The target is U-box domain-containing protein 34 from rosids, and the sequence used here may be just one domain of it.

Target sequence: MVLLLGACLEYGILIYEYMANGSLEDCLFKKKNKRVLSWQLRFRIAAEIGTGLLFLHQAKPEPLVHRDLKPGNILLDQNYVSKISDVGLARLVPAVAENVTQCCMTSATETFCYIDPKYQQTGMLGVKSDVYSLGIIFLQLLTGRAPMGLAHHAEESIEKDSFVQMLDLSITDWPLEQALCLAKIAVKCAELRRKDRLDLAKLVFPELDKLRDFAEQNMTMTMPIILGCTTPSPSHSEASMQQDLISDLQLAHSESSSAPSTPTKGKP

Starting minibinder: MKRFLLELEEGDVTVYVYEDGDKYVFIAKQEGLPPIIEISPASENLDDPEELRYIIEGFRRIFRALERDEEE

Predicted complex (target, then binder):
């Protein structure tokens, strides 16, 4: 499950467990040049993001809207389990965003490509705003491409039966039917009108769950997981993760695991 | 600061593209509507005419949605 919390409201900072593999942005766009994420991991990550987002949207007494969902806010632990970050800030900002629509856009420099156009226009925030962002992220998982114009490009390519040509070339064994399925979901999530966007719980998540199941079945049959040889080693050093429960509310900022610090387990 | 790279035009939409450090800044304009500003992490597809077409078509679609105001 996504470990979201450890928020310091005083500082507007999220505290999260150690995320050894950085962000999805790092992994997809090769800033650090980690290994290439397999299509199986990408499908699992898509389902994990969908699960985390669904959890936020079903919060009581009213849904939490993330508002800044993007690959840079998807963090990967040492087992490549993905988790959504910056959730506390989304809850704190809704009223401010409504009052300063244009100014906020200039201050949130790397998030505009994922921001729901309707939210930009009206300042009105809803759960469908995150669904738009989710669609763009899914297309980036499939294509490894920059977000500008991506939804339109993918939609046109699907209509012309040429979407396969947009797939990330670093992966040579895409399951084409399943990739196209995710692409179609993504385009419908990124519809410009909110009413045209898919419902996350009823329509998006069930399909993500099927794609995750498909990936799991093919991971055990095709990957050389034979006797724990080559894996990127999901560490089970649990000791370093015990802290979470205890200090969430009090030491959020200073404990902000990866927020500030170098003690990432990325030691050479 | 921002360095102008190129200008795209299609129909009544104009898009100005700037380089700002390791990011691209897109400013899309259509008469009668507020400009749209988009910032992309370092994307190197600005040399591909097909990618540029999808970018400006994307902005045109956004402007059409804003003009139609269909949610009410």
């Amino acid at each position: 499950m996504v470990l979201l919390l450890g928020a310091c409201l005083e500082y507007g900072i999220l505290i999260y467990e150690y995320m050894a593999n950085g962000s999805l942005e790092d992994c997809l766009f090769k800033k650090k040049n980690k290994r290439v994420l397999s299509w199986q991991l990408r499908f699992r990550i898509a389902a994990e993001i969908g699960t985390g987002l669904l959890f936020l949207h079903q919060a009581k007494p009213e849904p939490l809207v993330h508002r800044d969902l993007k690959p840079g806010n998807i963090l990967l632990d040492q087992n490549y389990v993905s988790k959504i970050s910056d959730v506390g800030l989304a809850r704190l900002v809704p009223a401010v965003a409504e009052n300063v629509t244009q100014c906020c856009m200039t201050s949130a420099t790397e998030t505009f490509c994922y921001i729901d156009p309707k939210y930009q226009q009206t300042g009105m925030l809803g759960v469908k705003s995150d669904v738009y962002s989710l669609g763009i992220i899914f297309l980036q998982l499939l294509t490894g491409r920059a977000p500008m114009g991506l939804a339109h490009h993918a939609e046109e390519s699907i209509e012309k039966d040429s979407f396969v040509q947009m797939l990330d070339l670093s992966i040579t064994d895409w399951p084409l039917e399943q990739a196209l399925c995710l692409a179609k979901i993504a385009v419908k999530c990124a519809e410009l009108r909110r009413k045209d966007r898919l419902d996350l719980a009823k329509l998006v998540f069930p399909e993500l769950d099927k794609l995750r199941d498909f990936a799991e079945q093919n991971m055990t049959m095709t990957m050389p997981i034979i006797l724990g040889c080559t894996t990127p080693s999901p560490s089970h050093s649990e000791a370093s993760m015990q802290q979470d429960l205890i200090s969430d509310l009090q030491l959020a900022h200073s404990e902000s695991s990866s927020a500030p610090s170098t003690p990432t387990k990325g030691k050479p | 600061m921002k360095r102008f790279l190129l200008e795209l035009e299609e129909g009544d939409v104009t898009v100005y593209v700037y380089e700002d450090g390791d990011k691209y800044v897109f400013i899309a304009k259509q008469e009668g509507l507020p400009p749209i500003i988009e910032i992309s992490p370092a994307s190197e597809n600005l040399d591909d005419p097909e990618e540029l077409r999808y970018i400006i078509e994307g902005f045109r679609r956004i402007f059409r949605a804003l003009e139609r105001d269909e949610e009410e």

All structures here are computed, and every statement about binding is a prediction drawn from those models rather than a measurement.

The first trial makes Glu38Met + Glu50Asn in the starting design. Binder Glu38, on the fourth strand, lies against the target's Phe112, Cys113 and Met148 and hydrogen-bonds to the Cys113 backbone, while Glu50, on the helix, has no lasting contact with the target. The variant is predicted to bind better and becomes the template, the design that subsequent replacements are made in and compared with. Met38 keeps the same neighbours without the hydrogen bond, and Asn50 stays clear of the target. Elsewhere, binder Ile37 gains a backbone hydrogen bond to target Gln120, Ile39 meets target Phe112, and Ile62 meets target Leu192. Methionine probably suits this nonpolar patch better than a carboxylate, which is costly to bury, though the two replacements are not tested apart.

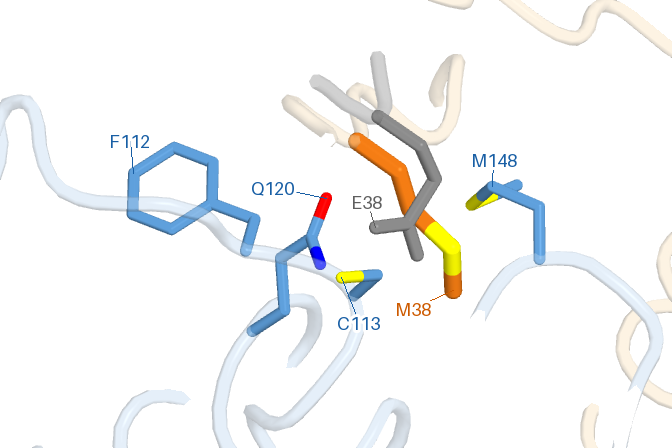
Glu38Met beside target Phe112, Cys113, Gln120 and Met148, with the old side chain in gray, the new one in orange and target residues in blue. Dashes in these pictures mark polar contacts in a single prediction; the text follows the consensus of the predictions, so the two can differ.

Trial 2 makes two loop replacements, Pro34Val + Glu44Arg. Binder Pro34 only grazes target Gln121, whereas Glu44 rests against target Ala146 and Met148 and hydrogen-bonds to the Met148 backbone. Predicted binding is far worse, and the template stands. The model cannot place this variant reliably, so it offers no new contacts to read. Reversing the charge at 44 may break the backbone bond, and removing the proline may loosen its loop. Either could be responsible.

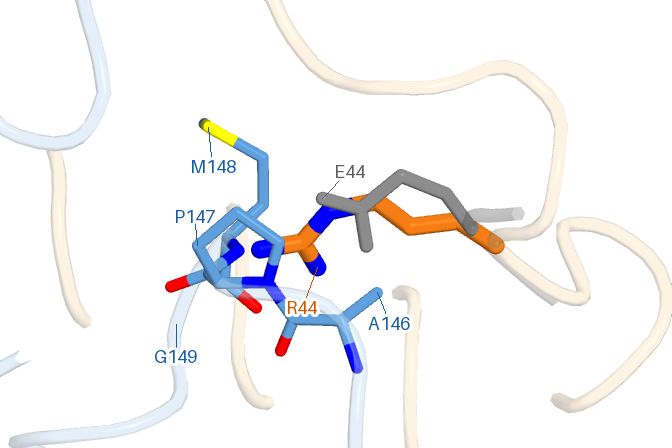
Glu44Arg, laid onto the template's pose, near target Ala146, Pro147, Met148 and Gly149.

In trial 3 the replacements are Ser40Tyr + Tyr54Asp. Binder Ser40, on the fourth strand, touches target Met148. Tyr54, on the helix, lies along the target's His152, His153 and Glu156 and hydrogen-bonds to that glutamate. The pair is predicted to be very harmful and is dropped. No dependable binding arrangement emerges. Tyrosine may be too large for the space at 40, while aspartate at 54 gives up the ring and would bring a negative charge toward target Glu156.

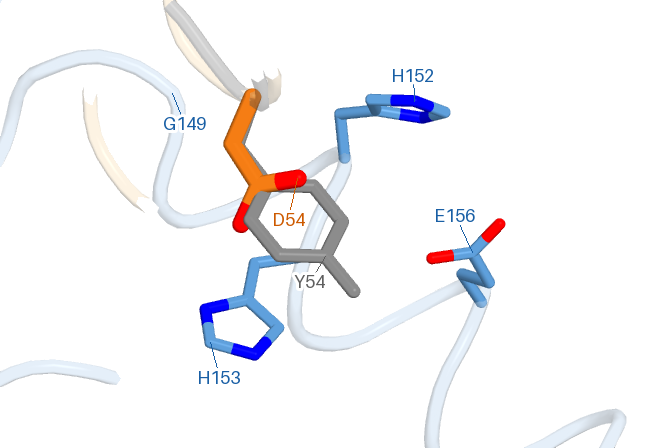
Tyr54Asp, laid onto the template's pose, with target Gly149, His152, His153 and Glu156.

Trial 4 takes the same binder positions to Ser40Trp + Tyr54Lys, replacing the serine beside target Met148 and the tyrosine beside target His152, His153 and Glu156. This variant is also predicted to bind far worse and is discarded. Its placement is again uncertain. Lysine could in principle pair with Glu156, but any such benefit seems too small to offset the lost ring, the bulk of tryptophan at 40, or both.

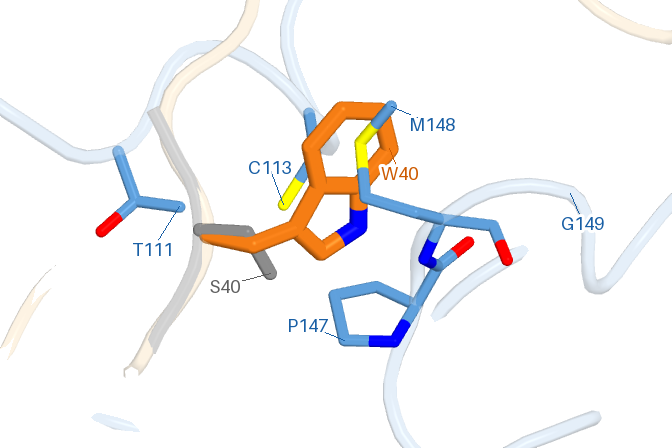
Ser40Trp, laid onto the template's pose, among target Thr111, Cys113, Pro147, Met148 and Gly149.

Trial 5 is the single replacement Phe59Glu, at a helix residue of the binder that presses against target Met148. It is predicted to be harmful, and Phe59 stays. The model no longer docks the binder with any certainty. The likely cause is that a charged group takes the place of a ring that helps enclose the nonpolar methionine.

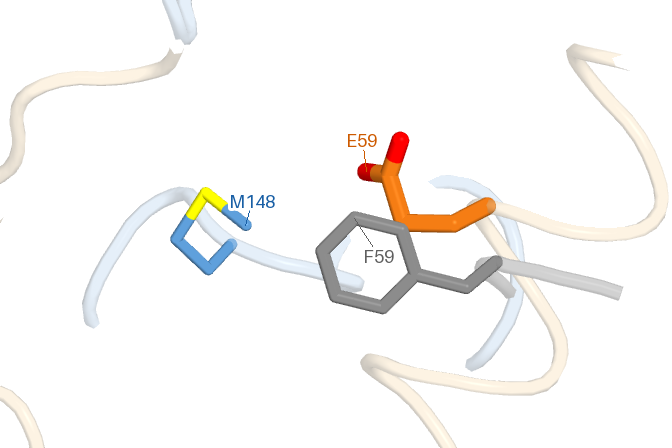
Phe59Glu next to target Met148.

Trial 6 tries Tyr54His alone, changing the binder ring that contacts target His152 and His153 and bonds to Glu156. The prediction is for worse binding, so the template keeps its tyrosine. The variant's position on the target is unresolved. Histidine is aromatic too, but it is shorter and has no hydroxyl, so it probably cannot both cover this surface and reach the glutamate.

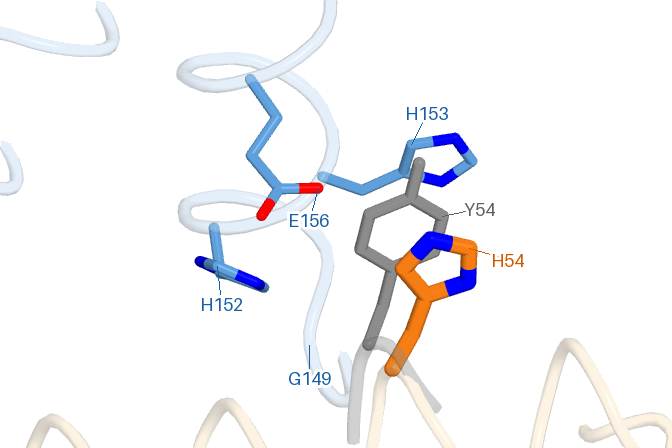
Tyr54His with target Gly149, His152, His153 and Glu156.

Trial 7 brings two helix replacements, Glu57Met + Arg68Met. Binder Glu57 touches and hydrogen-bonds to target His152 but sits near the like-charged Glu156, and binder Arg68 similarly sits near target Arg193. The pair is predicted to be harmless, with binding about unchanged, and is not carried forward. Met57 only brushes His152, and Met68 only brushes Arg193. Binder Lys23 gains a salt bridge to target Glu110, while Ile62 loses touch with target Leu192. Relief from charge repulsion may be roughly cancelling the loss of useful contacts.

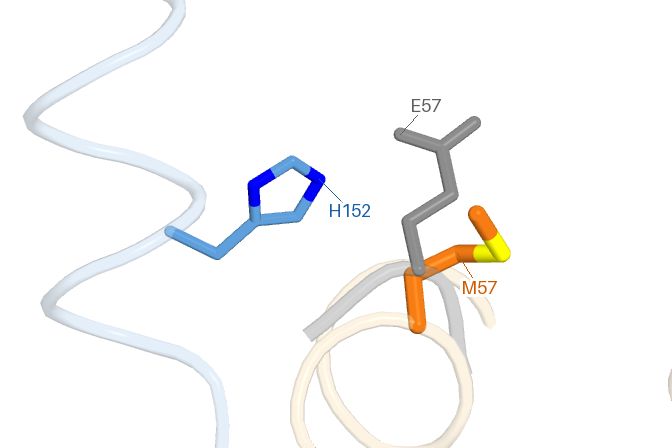
Glu57Met beside target His152.

Trial 8 makes Leu66Arg, late in the binder's helix, where the leucine lies against target Lys118 and Gln121. This design is predicted to bind far better and takes over as the template. Arg66 makes only glancing contact with target Pro117, and binder Ile39 picks up a contact with target Glu110. A long polar side chain may suit the lysine- and glutamine-lined edge better than leucine does, but these contacts do not explain so large a gain.

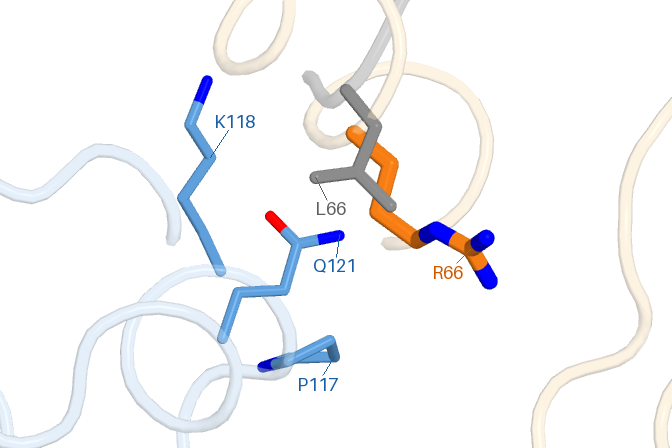
Leu66Arg near target Pro117, Lys118 and Gln121.

Trial 9 repeats Tyr54His in the template that now carries Arg66. Binder Tyr54 still contacts target His152, His153 and Glu156, with its hydrogen bond to the glutamate. This time predicted binding is far worse, and the replacement is rejected. Once more the model finds no trustworthy placement, which suggests that the gain from Arg66 does not make the tyrosine dispensable.

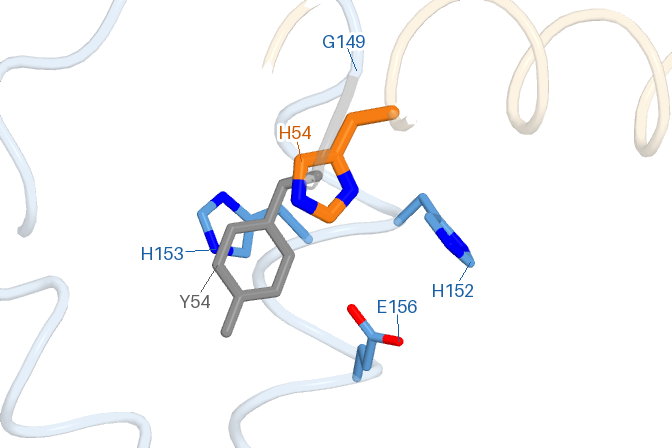
Tyr54His in the Arg66 template, with target Gly149, His152, His153 and Glu156.

Trial 10 combines Glu44Tyr + Arg68Val. Binder Glu44 lies against target Ala146 and Met148 and bonds to the Met148 backbone, while Arg68 has no persistent partner in this template. The combination is predicted to be very harmful and is set aside. How it would sit on the target is unclear. Both variants lacking Glu44 fare badly, which hints that its loop contacts matter. Each carries a second replacement, however, and valine, a poor helix former, could do damage of its own at 68.

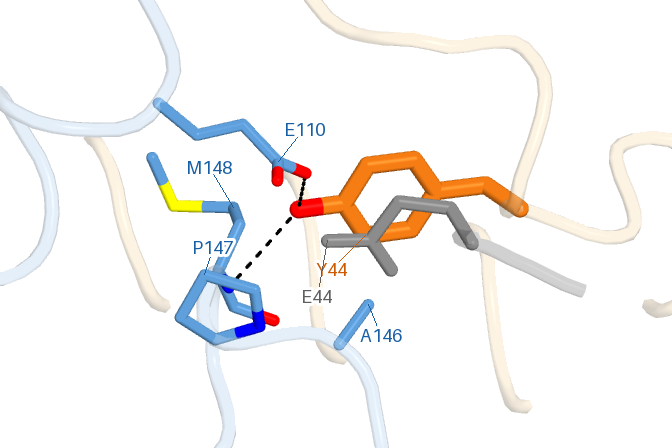
Glu44Tyr near target Glu110, Ala146, Pro147 and Met148.

Trial 11 tests Ile55Ala + Glu72Gln. Binder Ile55, on the helix, touches target Met148, and Glu72, at the end of the chain, forms a salt bridge with target Arg194. The variant is predicted to bind far worse, leaving the template as it is. The model settles on no reliable complex. Alanine probably leaves a gap beside the methionine, and glutamine removes the charge needed for the salt bridge, but their shares of the loss cannot be separated.

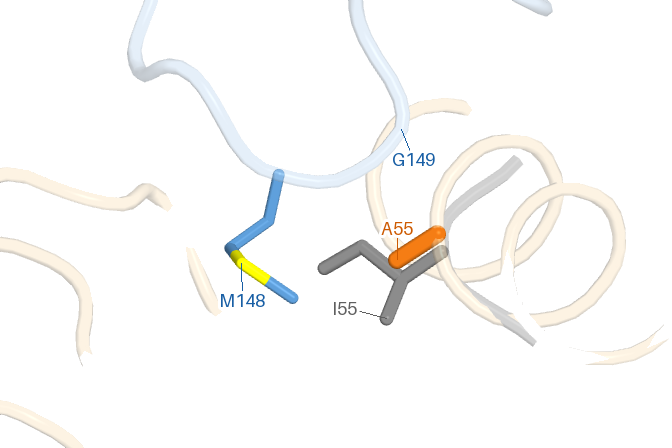
Ile55Ala, laid onto the template's pose, beside target Met148 and Gly149.

Trial 12 isolates Arg68Phe, at a binder helix position that makes no consistent contact with the target. The replacement is predicted to be harmful and is not kept. Phe68 finds no stable partner either, so the contacts leave the loss unexplained.

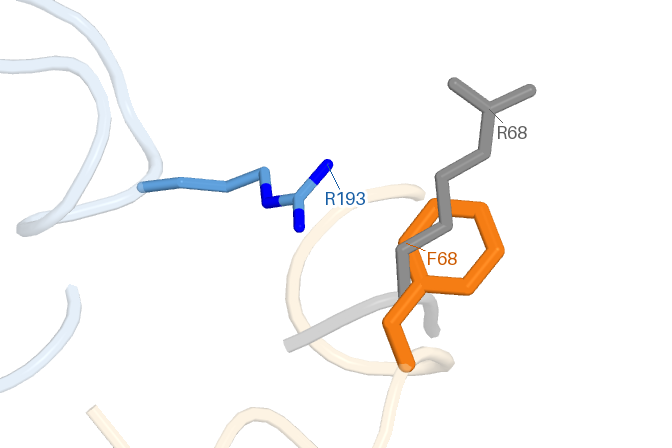
Arg68Phe with target Arg193.

Trial 13 makes Ser40Tyr by itself, replacing the small binder residue next to target Met148. Far worse binding is predicted, and the serine remains. The variant cannot be positioned with confidence. This replacement is therefore enough for a large predicted loss without any change at 54. Together with the tryptophan variant, it suggests that the strand runs too close to the target here to admit a large ring.

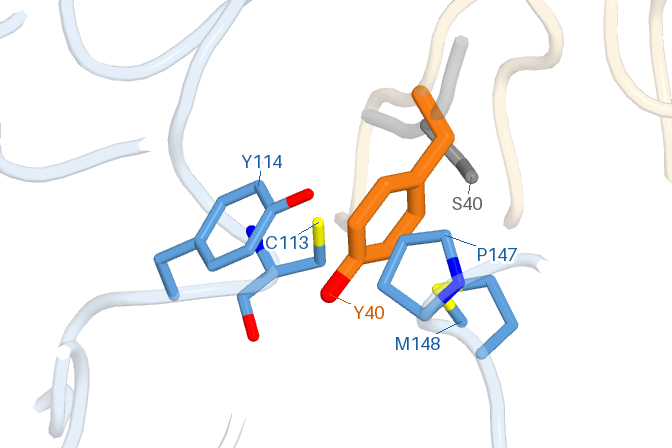
Ser40Tyr, laid onto the template's pose, among target Cys113, Tyr114, Pro147 and Met148.

Trial 14 pairs Ile39Thr + Arg61Lys. Binder Ile39, on the fourth strand, contacts target Glu110 and Phe112. Arg61, on the helix, touches and hydrogen-bonds to target His152 and forms a salt bridge with Glu155. The pair is predicted to be helpful, and both replacements enter the template. Thr39 keeps the Glu110 contact, gives up Phe112, and forms backbone-to-backbone hydrogen bonds with target Thr111 and Cys113. Lys61 retains the salt bridge and the His152 contact, though not the hydrogen bond. Binder Asp20 comes near the like-charged target Glu110, and Tyr54 no longer lies against target Glu156. Threonine, smaller than isoleucine but still well suited to a strand, may let the two backbones pair more closely, although a contribution from Lys61 cannot be excluded.

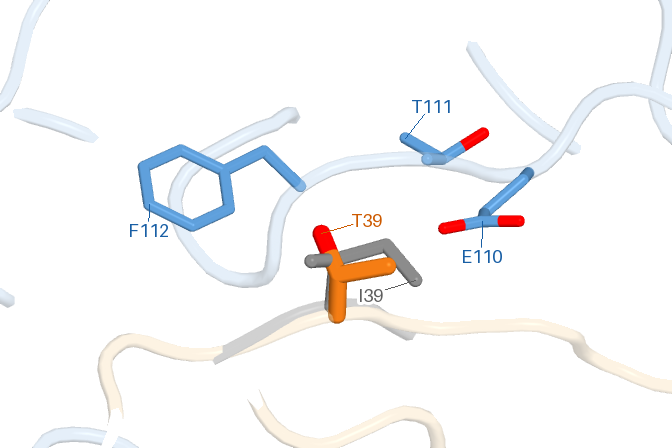
Ile39Thr with target Glu110, Thr111 and Phe112, the old binder laid onto the new pose.

Trial 15 introduces Arg3Lys + Phe59Trp. Binder Arg3, on the first strand, has no regular contact with the target, and Phe59 rests on target Met148. The variant is predicted to bind far worse and is abandoned. Lys3 remains out of contact and Trp59 still meets Met148, but the binder shifts on the target. Binder Lys2 loses its salt bridge to target Glu110, Asp20 moves away from that glutamate, and Ile37 loses its backbone pairing with target Thr111. The larger ring plausibly pushes the strand out of alignment, though it is not tested without Lys3. With the glutamate result, this suggests that position 59 needs both nonpolar character and the right size.

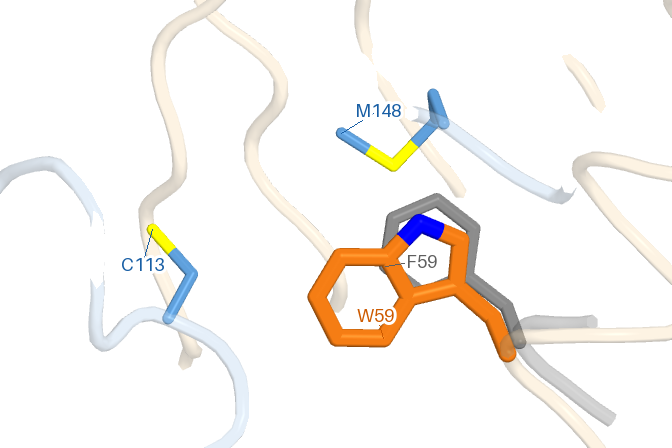
Phe59Trp beside target Cys113 and Met148.

Trial 16 makes Phe26Tyr + Ser43Leu. Binder Phe26, on the third strand, contacts target Met148, and Ser43, in a loop, only skims target Ala146 and Pro147. Predicted binding is better, and this variant becomes the template. Tyr26 preserves the Met148 contact, while Leu43 settles against target Phe29 and Ala146. Binder Asp20 is no longer close to target Glu110, and Glu51 loses its salt bridge with target Arg145. Leucine reaching a nonpolar patch that serine hardly used is the most visible explanation, but the credit belongs to the pair.

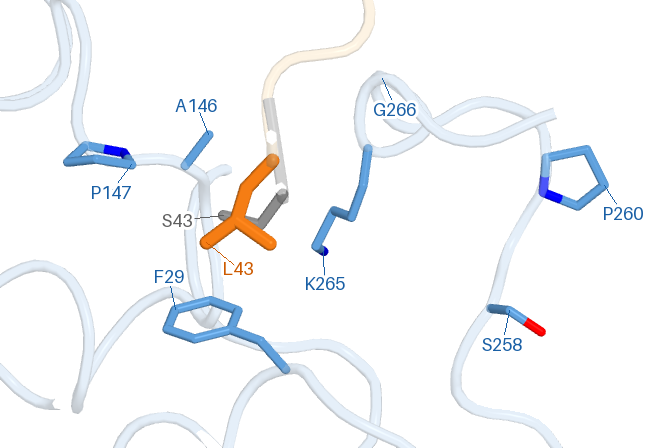
Ser43Leu with target Phe29, Ala146 and Pro147, along with target Ser258, Pro260, Lys265 and Gly266.

Trial 17 tries Tyr24Phe + Asn45His, on the binder's third strand and in a loop, where neither residue holds a contact with the target. The replacements are predicted to be harmless but bring no clear gain, so the template is unchanged. Neither Phe24 nor His45 engages the target, which probably explains why so little happens.

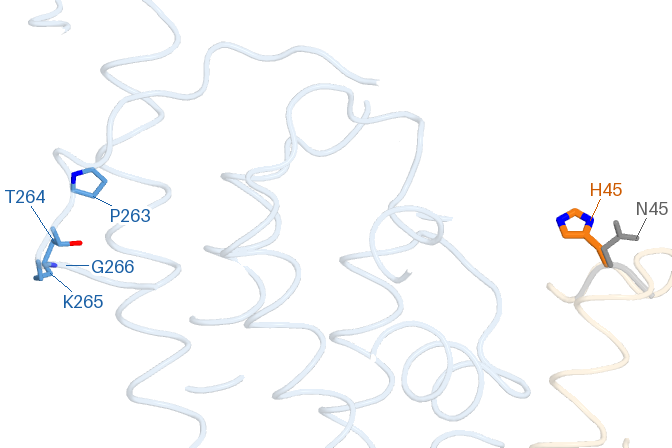
Asn45His with target Pro263, Thr264, Lys265 and Gly266.

Trial 18 makes Tyr54Lys alone. In this template binder Tyr54 lies against target His153 and hydrogen-bonds to Glu156. The replacement is predicted to be very harmful, and the tyrosine is retained. The model yields no credible placement. Neither charge nor a smaller ring has substituted at this position, so the target seems to need tyrosine's combination of a flat surface and a hydroxyl at the right distance.

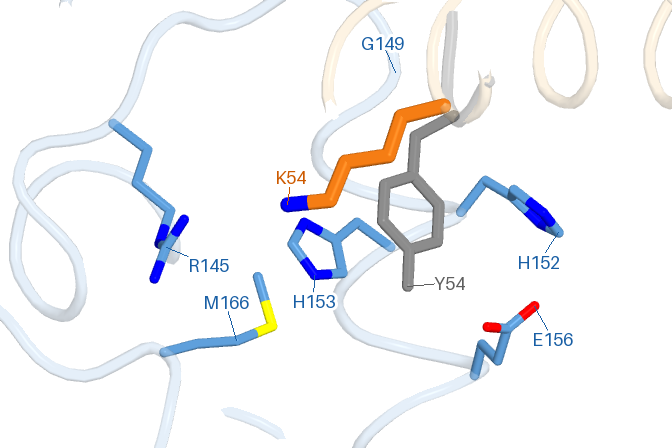
Tyr54Lys, laid onto the template's pose, with target Arg145, Gly149, His152, His153, Glu156 and Met166.

The best design overall is the template from trial 16, carrying Phe26Tyr + Glu38Met + Ile39Thr + Ser43Leu + Glu50Asn + Arg61Lys + Leu66Arg. It is predicted to bind far better than the starting design, and its interface is modelled with confidence.

Final minibinder: MKRFLLELEEGDVTVYVYEDGDKYVYIAKQEGLPPIIMTSPALENLDDPNELRYIIEGFRKIFRARERDEEE

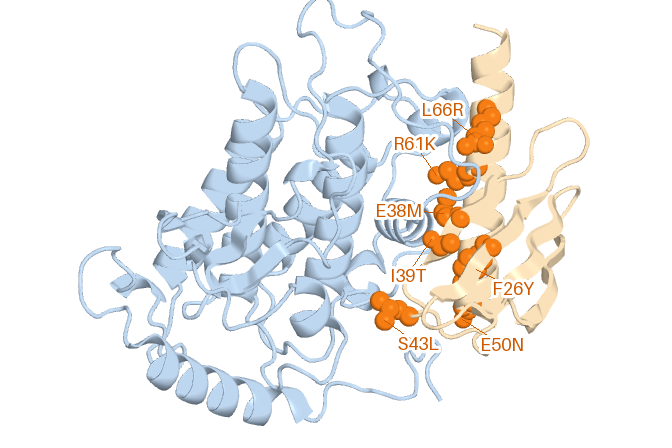
The whole final complex, with the target in pale blue, the binder in pale orange and the side chains that differ from the start as orange spheres.

The predictions favor a binder that encloses target Met148 with closely fitted, mostly nonpolar side chains, here Tyr26, Met38, Ile55 and Phe59, with a small residue such as serine at 40. Alongside, they favor a strand that pairs with the target's backbone, as Ile37 does with Thr111 and Thr39 does with Thr111 and Cys113. In the following binder loop, Leu43 covers target Phe29 and Ala146, and Glu44 lies against Ala146 and Met148. The support for Tyr26, Met38, Thr39, Leu43, Glu44 and Ile55 comes only from paired replacements.

Along the binder's helix, the clearest predicted preferences are tyrosine at 54, facing target His153 and Glu156, and arginine at 66. In the final model Arg66 hydrogen-bonds to target Gln120 and the Pro117 backbone and rests against Gln121, which may account for its advantage over leucine. Nonpolar Ile62 and Ala65 meet target Leu192. Complementary charges complete the interface, with binder Arg53, Lys61, Asp69 and Glu72 pairing with target Glu156, Glu155, Lys118 and Arg193, respectively.

The predictions weigh against large rings at binder position 40, histidine or a charged residue at 54, glutamate at 59 and phenylalanine at 68. Less directly, they also discourage enlarging Phe59, shrinking Ile55 and replacing Glu44.